Researcher: The starting design is a 63-residue minibinder against a bacterial protein containing the N-terminal domain of the RsbT co-antagonist RsbRD.

Target: MSASRLVELARAYIEREQPRRREQAEARVLPVRKRLTVEGEFRLVHPGVLWEACQVWLEETQRFGHDIVNHVLQHPEAQAHLARTDEVESFRRFVAEWLARELREYIMPSCVGFMRERGIQVEQEVRILQHRAEMRIAQITKELLAKIYLAMRRASAAVS

Starting design: MKIRSMAIFPAAFDEAEEATKNMELKPADTVEQMPEEVQEVVRKHGLTDEEADFLYIALKTAQ

Structure prediction before any mutation:
């Protein structure tokens, strides 16, 4: 129930970096979005077409997620806390919840917003996109939680 | 996605890491695609498919 110092370090980094990271992601999405808009003369918006744009946000989120975890794990203040299972579990929970919020509150609305701009509301295609994005986020989550576990394991061995 | 299913059983991880220390771990989507040495650890410790998937991801990350 106590706040984890590892979580505090992560929050501070996210607050500082997220605006810039979102700007970078939007810059990468823009040319894909423009190409899709020109090609949008076709009535059908296949899940694959939307998936290409969605992959940019997912790739940037994956990169930012790794940078968040690396920042915390490499932080001098973190070393004393990495051997403490309860603090590490709080950090792992925080990371998983951050990714879930990024998908729900940023990635999916961004992907669906493109369809709304085109006047396209195809529920099945949105469900397919969401499922694939959820699978990718689950994979990213596992990658990050594994990295945190291995850091805890190394820290626990060092204090023995 | 439930965070608790991301637990690693330390004994299972140690055994799998030792059994795979001299091999390159390839991507695997199912337990059946994992090296037999990892599959044996999964069976021995009674890991679910999700637990085994996380174990394997951690093994690859450790390399």
């Amino acid at each position: 129930m106590s706040a984890s110092r590892l979580v505090e370090l992560a929050r501070a980094y996210i607050e500082r970096e997220q605006p810039r990271r979102r700007e970078q992601a939007e810059a990468r999405v823009l040319p894909v979005r423009k190409r899709l808009t020109v090609e949008g003369e076709f009535r059908l918006v296949h899940p694959g077409v939307l998936w290409e744009a969605c992959q940019v946000w997912l790739e940037e989120t994956q990169r930012f997620g790794h940078d968040i975890v690396n920042h915390v794990l490499q932080h001098p203040e973190a070393q004393a806390h990495l051997a403490r299972t309860d603090e590490v579990e709080s950090f792992r929970r925080f990371v998983a919840e951050w990714l879930a919020r990024e998908l729900r509150e940023y990635i999916m609305p961004s992907c669906v917003g493109f369809m709304r701009e085109r006047g396209i509301q195809v529920e099945q295609e949105v469900r397919i996109l969401q499922h694939r994005a959820e699978m990718r986020i689950a994979q990213i989550t596992k990658e990050l939680l594994a990295k945190i576990y291995l850091a805890m394991r190394r820290a626990s061995a060092a204090v023995s | 996605m439930k965070i608790r299913s991301m637990a690693i059983f330390p004994a299972a991880f140690d055994e799998a890491e030792e059994a795979t220390k001299n091999m390159e771990l390839k991507p695997a989507d199912t337990v059946e695609q994992m090296p037999e040495e990892v599959q044996e650890v999964v069976r021995k410790h009674g890991l679910t498919d999700e637990e085994a998937d996380f174990l394997y991801i951690a093994l690859k990350t450790a390399q």

How does it sit?

Modeller: All structures and outcomes here are computed predictions, with no binding measurements behind them. The binder's first and third helices lie against a helical stretch of the target. From the first, Ile8 rests on target Tyr149, Phe13 covers target Tyr149, Leu150 and Arg153, and Asp14 and Glu17 form salt bridges with that arginine.

From the third, Asp53 pairs with target Lys142, Phe54 lies across target Lys142, Leu145 and Ala146, and Thr61 and Ala62 meet target Leu150. Binder Met1, Met6 and Ile57 also gather around that lysine.

Researcher: How does the I8M/P10F/I57Y/A58P candidate fare compared with the starting design?

Modeller: It is predicted to fare far worse. Binder Ile8 and Ile57 originally lean on target Tyr149 and Lys142, while binder Pro10 and Ala58 only graze the surface. The candidate has no reliable placement. Proline may distort the third helix, since it lacks a backbone hydrogen-bond donor, but the four changes cannot be separated.

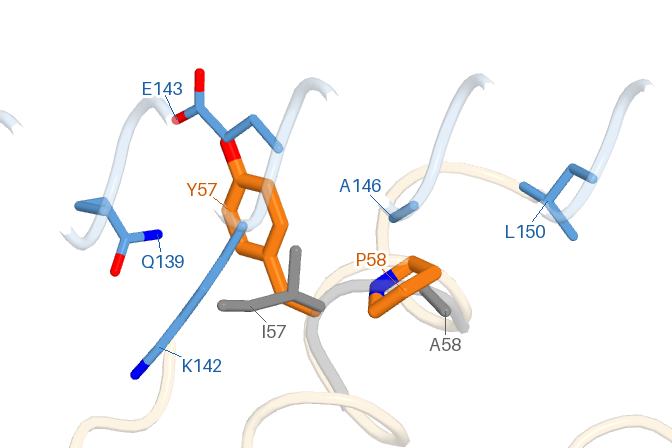
I57Y and A58P overlaid on the earlier pose near target Lys142, Ala146 and Leu150, with old side chains gray, new ones orange and target residues blue. These views use one predicted model apiece and draw its polar contacts as dashes; the discussion ignores those that don't recur across predictions.

Researcher: Is A58V a stronger binder than the starting design?

Modeller: No, it is predicted to be about equivalent, so the change is not kept. Binder Ala58 just brushes target Ala146 and Leu150, whereas valine settles against both and reaches Tyr149. There seems to be room for its extra methyl groups, though the closer packing brings no clear gain.

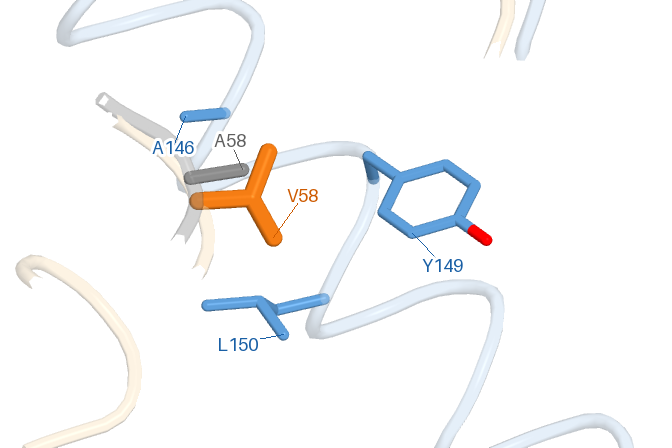
A58V beside target Ala146, Tyr149 and Leu150.

Researcher: Is I8L/F54Y/A58S/T61L worse at binding than the starting design?

Modeller: Yes, far worse in the prediction, with no dependable pose. The changes reshape the side chains touching target Tyr149 and Leu150, and add hydroxyls at binder positions 54 and 58, near target Ala146. Burying hydroxyls without hydrogen-bond partners could be costly, but no single change is isolated.

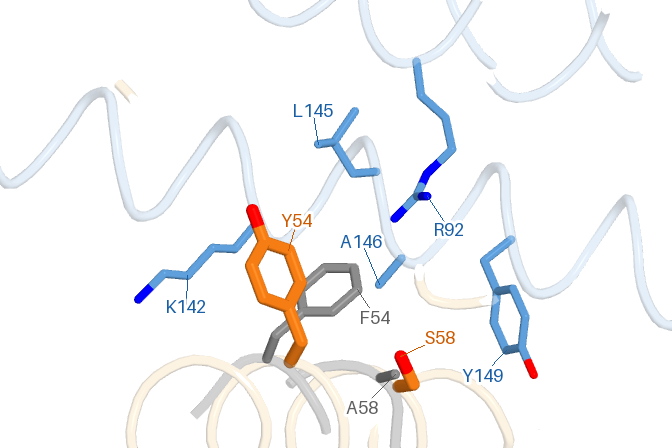
F54Y and A58S with target Lys142, Leu145, Ala146 and Tyr149.

Researcher: How does A7R/I8V/A58L/T61L compare with the best design so far?

Modeller: Its predicted binding is far worse, and its placement is uncertain. Binder Ala7 has no stable contact to lose, but shortening Ile8 may loosen the hold on target Tyr149. Two new leucines could also crowd target Leu150, where the binder's smaller Ala58 and Thr61 sit.

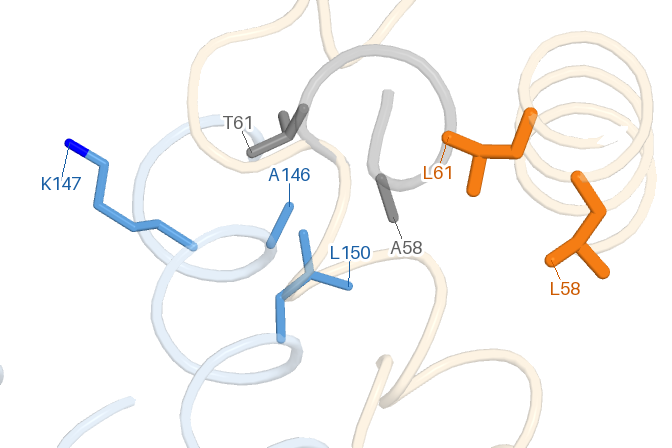
T61L and A58L superimposed on the earlier pose, with target Ala146, Lys147 and Leu150.

Researcher: Does I57Q alone make a stronger binder?

Modeller: No, it is predicted to be much weaker. Binder Ile57 lies against target Lys142, and with glutamine no convincing pose emerges. Lysine has a long hydrocarbon stem beneath its charged tip, and a branched, nonpolar side chain probably suits that stem better than a flexible amide does.

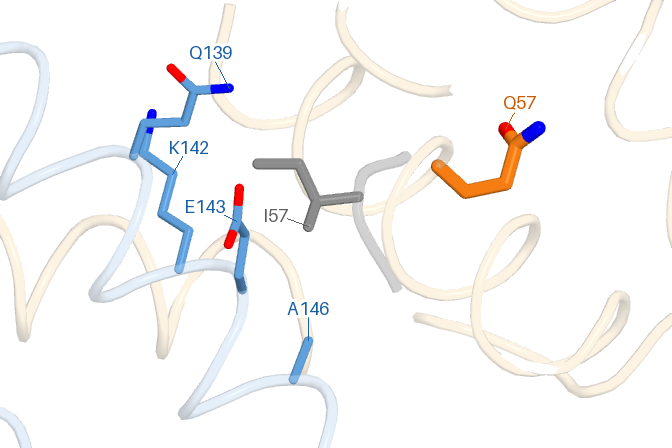
I57Q among target Gln139, Lys142, Glu143 and Ala146.

Researcher: Is T20V worse at binding than the best design so far?

Modeller: No, the prediction is about the same. Replacing a hydroxyl with a methyl preserves the shape at this position in the binder's first helix, and neither residue makes a lasting target contact. The starting design stays.

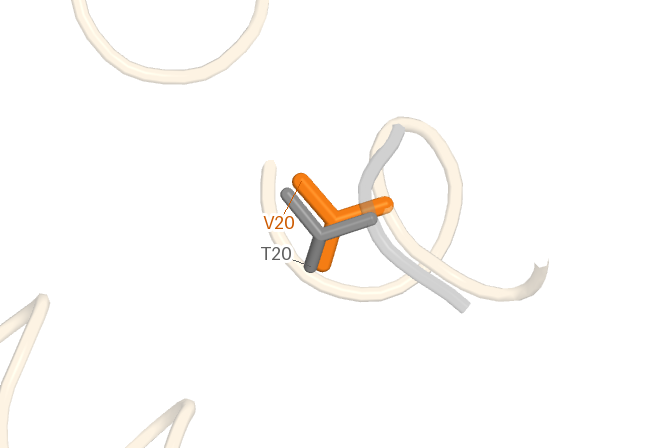
T20V, with no target residue near enough to draw.

Researcher: How does M1L/F13L/I57L/T61V fare against the target?

Modeller: Far worse than the starting design, as modelled. Binder Met1 and Ile57 originally touch target Lys142, while binder Phe13 and Thr61 share target Leu150. All the replacements are hydrophobic, yet the candidate cannot be placed reliably. That suggests shape matters as well as greasiness, without showing which change is responsible.

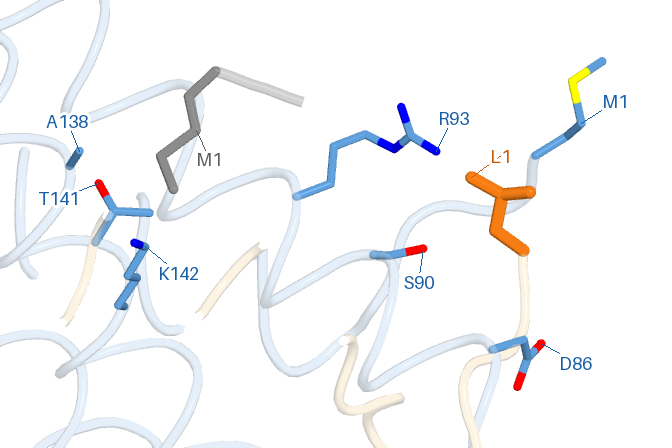
M1L overlaid on the earlier pose, near target Ala138, Thr141 and Lys142.

Researcher: Is H45K a stronger binder than the best design so far?

Modeller: No, its computed binding is roughly equal, and it is not kept. Position 45 is in the binder's second helix, where neither histidine nor lysine steadily engages the target, so the added positive charge has no evident partner there.

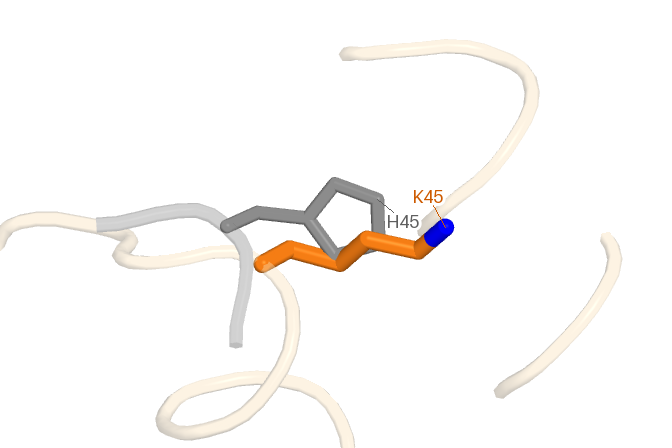
H45K, with no target residue close enough to show.

Researcher: Is F13Y worse at binding the target?

Modeller: Yes, it is predicted to be worse than the starting design. Binder Phe13 nestles among target Tyr149, Leu150 and Arg153, and with tyrosine the pose becomes uncertain. The only addition is a hydroxyl at the ring's tip, which may lack room or a hydrogen-bond partner.

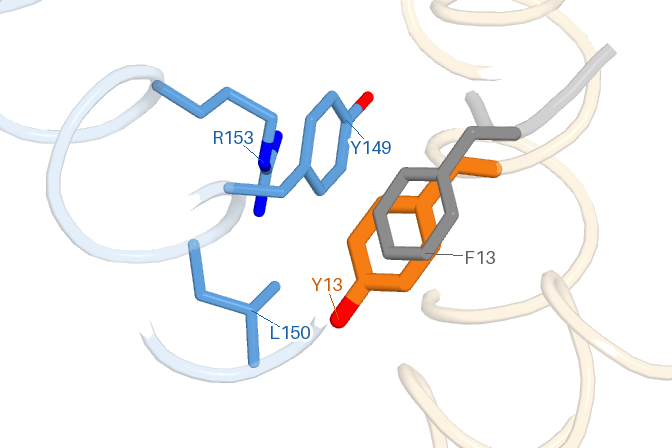
F13Y beside target Tyr149, Leu150 and Arg153.

Researcher: How does P10D fare compared with the starting design?

Modeller: It is predicted to fare far better, and becomes the best design so far. In the binder's first helix, Pro10 only grazes target Tyr149. Aspartate forms a hydrogen bond with that tyrosine and a salt bridge with target Arg153, so one short side chain satisfies two polar groups, which plausibly explains the gain.

Nearby contacts shift too. Binder Glu17 loses its salt bridge to that arginine, and binder Phe54 trades contact with target Lys142 for Tyr149.

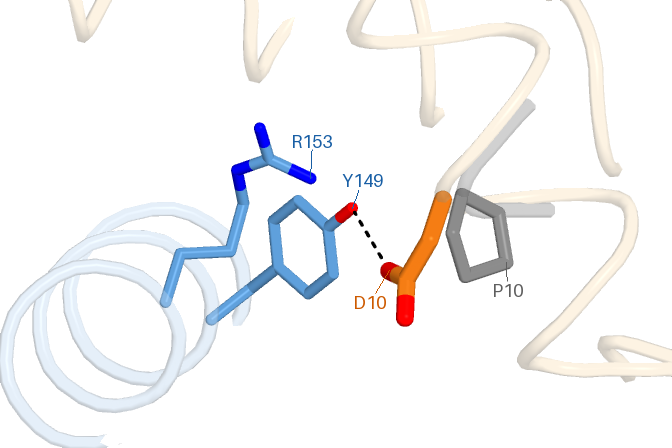
P10D with target Tyr149 and Arg153.

Researcher: With Asp10 carried forward, does E17D/D53R/F54Y/A62S give a stronger binder?

Modeller: No, a much weaker one by prediction, with no trustworthy pose. Binder Asp53 pairs with target Lys142, so arginine there would swap attraction for likely repulsion. The changes at binder Phe54 and Ala62 also bring hydroxyls toward target Leu145 and Leu150, while binder Glu17 has only a marginal contact to lose. Charge reversal is a plausible cause, but it is not tested alone.

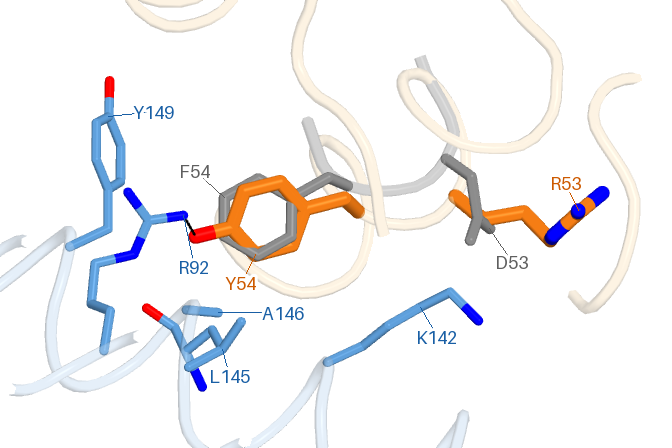
F54Y and D53R near target Lys142, Leu145, Ala146 and Tyr149.

Researcher: Is E40R worse at binding than the best design so far?

Modeller: No, it is expected to bind about equally, and is left out. This also reverses a charge, but in the binder's second helix, where neither side chain keeps contact with the target. That probably explains the tolerance.

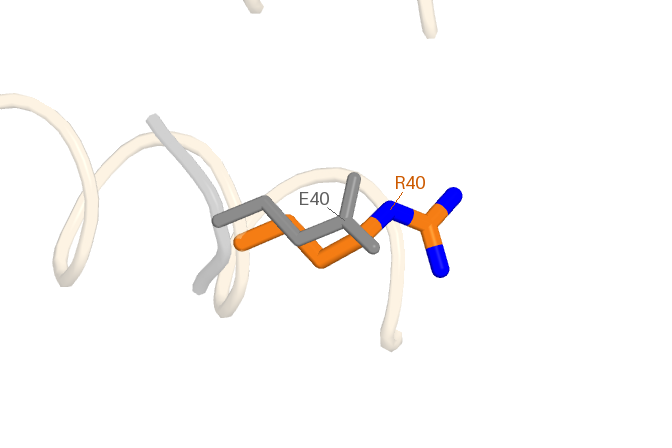
E40R, with no target residue within drawing range.

Researcher: How does A7E/F13A/E17A/A58V fare against the best design so far?

Modeller: It fares better in the prediction, and all four changes are carried forward with Asp10. Binder Val58 presses against target Ala146, Tyr149 and Leu150, which alanine only skims. Binder Ala13 keeps the contact with target Tyr149 but gives up those with Leu150 and Arg153. Neither Glu7 nor Ala17 of the binder holds a steady contact.

Elsewhere, binder Asp10 gains packing against target Arg153, binder Thr61 reaches target Lys147, and binder Phe54 leaves target Tyr149. Shrinking position 13 while enlarging 58 may let the helices seat more closely. Still, A58V alone is neutral in the starting design, so the credit belongs to the combination.

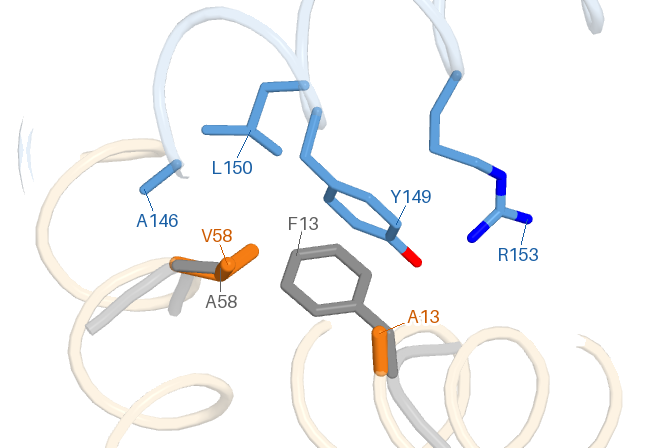
A58V and F13A with target Ala146, Tyr149, Leu150 and Arg153.

Researcher: Is F9I/A13D/D14Q/T61V a stronger binder than that design?

Modeller: No, it is modelled as far weaker, and its placement is unresolved. Binder Phe9 and Ala13 both touch target Tyr149, so the changes remove a ring and introduce a charge there. Glutamine cannot reproduce binder Asp14's salt bridge with target Arg153, and binder Thr61 loses its hydroxyl beside target Ala146, Lys147 and Leu150. Any of these could contribute.

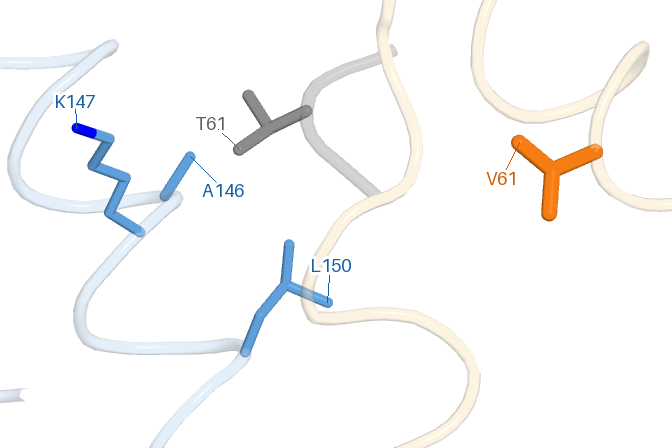
T61V laid over the earlier pose, beside target Ala146, Lys147 and Leu150.

Researcher: Is A13G worse at binding than the best design so far?

Modeller: Yes, predicted binding is far worse, with no reliable pose. Glycine removes the methyl that binder Ala13 sets against target Tyr149, and it also makes a helix less stable. Lost packing, a looser first helix or both could account for the drop.

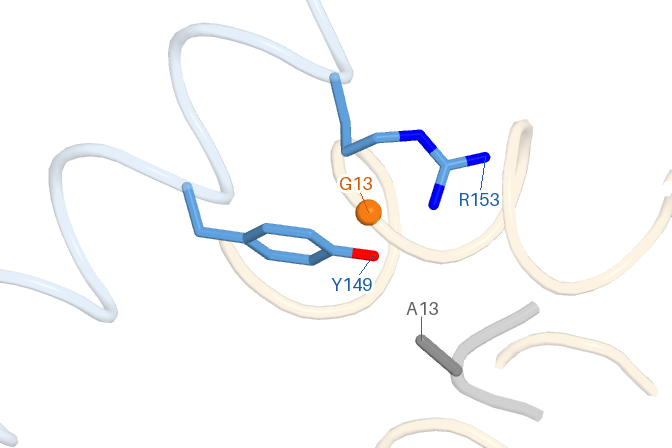
A13G superimposed on the earlier pose, with target Tyr149 and Arg153.

Researcher: How does V58L compare with the best design so far?

Modeller: It is predicted to fare far worse. Binder Val58 fits among target Ala146, Tyr149 and Leu150, whereas the leucine candidate finds no convincing placement. Since alanine and valine are both accepted, leucine probably reaches too far for the available space.

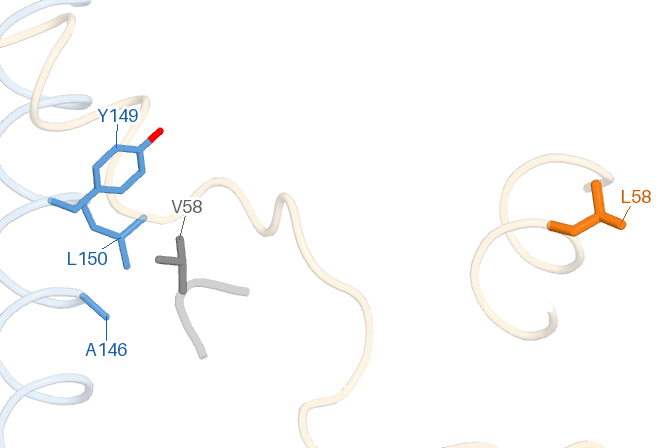
V58L overlaid on the earlier pose, among target Ala146, Tyr149 and Leu150.

Researcher: Does M1A/M6I/D53E/A62V bind more strongly than the best design so far?

Modeller: No, it is computed to bind far more weakly, and its pose is uncertain. Before the changes, binder Met1 only grazes the target, while Met6, Asp53 and Ala62 meet target Tyr149, Lys142 and Leu150 respectively. Glutamate keeps the charge but alters its reach, and the branched replacements may fit poorly. The contacts do not single out a cause.

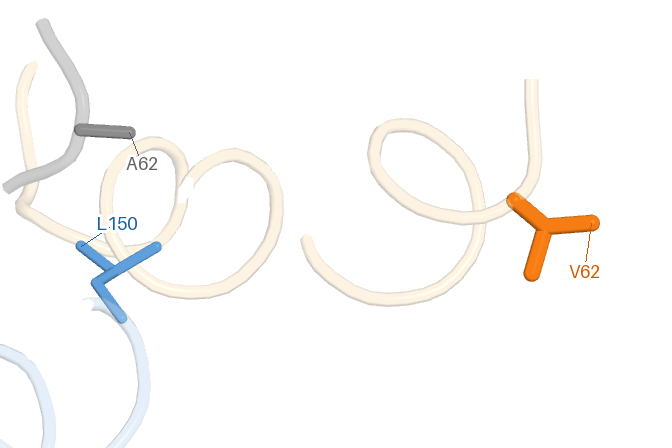
A62V laid over the earlier pose, next to target Leu150.

Researcher: Which design is best overall?

Modeller: The one carrying A7E/P10D/F13A/E17A/A58V. It is predicted to bind far better than the start, and its interface is modelled with confidence.

Final design: MKIRSMEIFDAAADEAAEATKNMELKPADTVEQMPEEVQEVVRKHGLTDEEADFLYIVLKTAQ

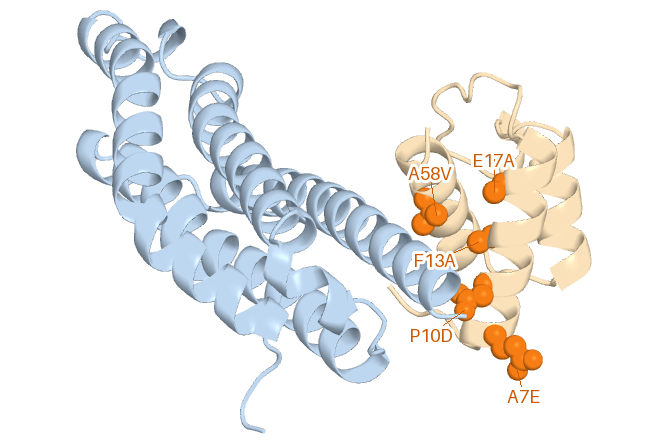
The whole final complex, with the target pale blue, the binder pale orange and the side chains that differ from the start as orange spheres.

Researcher: What does this target want from a binder?

Modeller: The predictions favor a closely fitted, mostly nonpolar surface with acidic residues at both ends. At one end, binder Asp10 and Asp14 pair with target Arg153, and Asp10, the clearest single gain, also hydrogen-bonds to target Tyr149. At the other, binder Asp53 pairs with target Lys142, while the binder's hydrophobic Phe54 and Ile57 lie against that lysine.

Between them, binder Met6, Phe9 and Ala13 surround target Tyr149, and the binder's compact Val58, Thr61 and Ala62 cover target Leu150. The predictions count against glycine or tyrosine at binder position 13, glutamine at 57 and leucine at 58. Disturbing the salt bridges or adding hydroxyls to the nonpolar face also looks unfavorable, though that evidence comes largely from combined changes. The changes at binder positions 20, 40 and 45, which lack steady target contacts, make little predicted difference.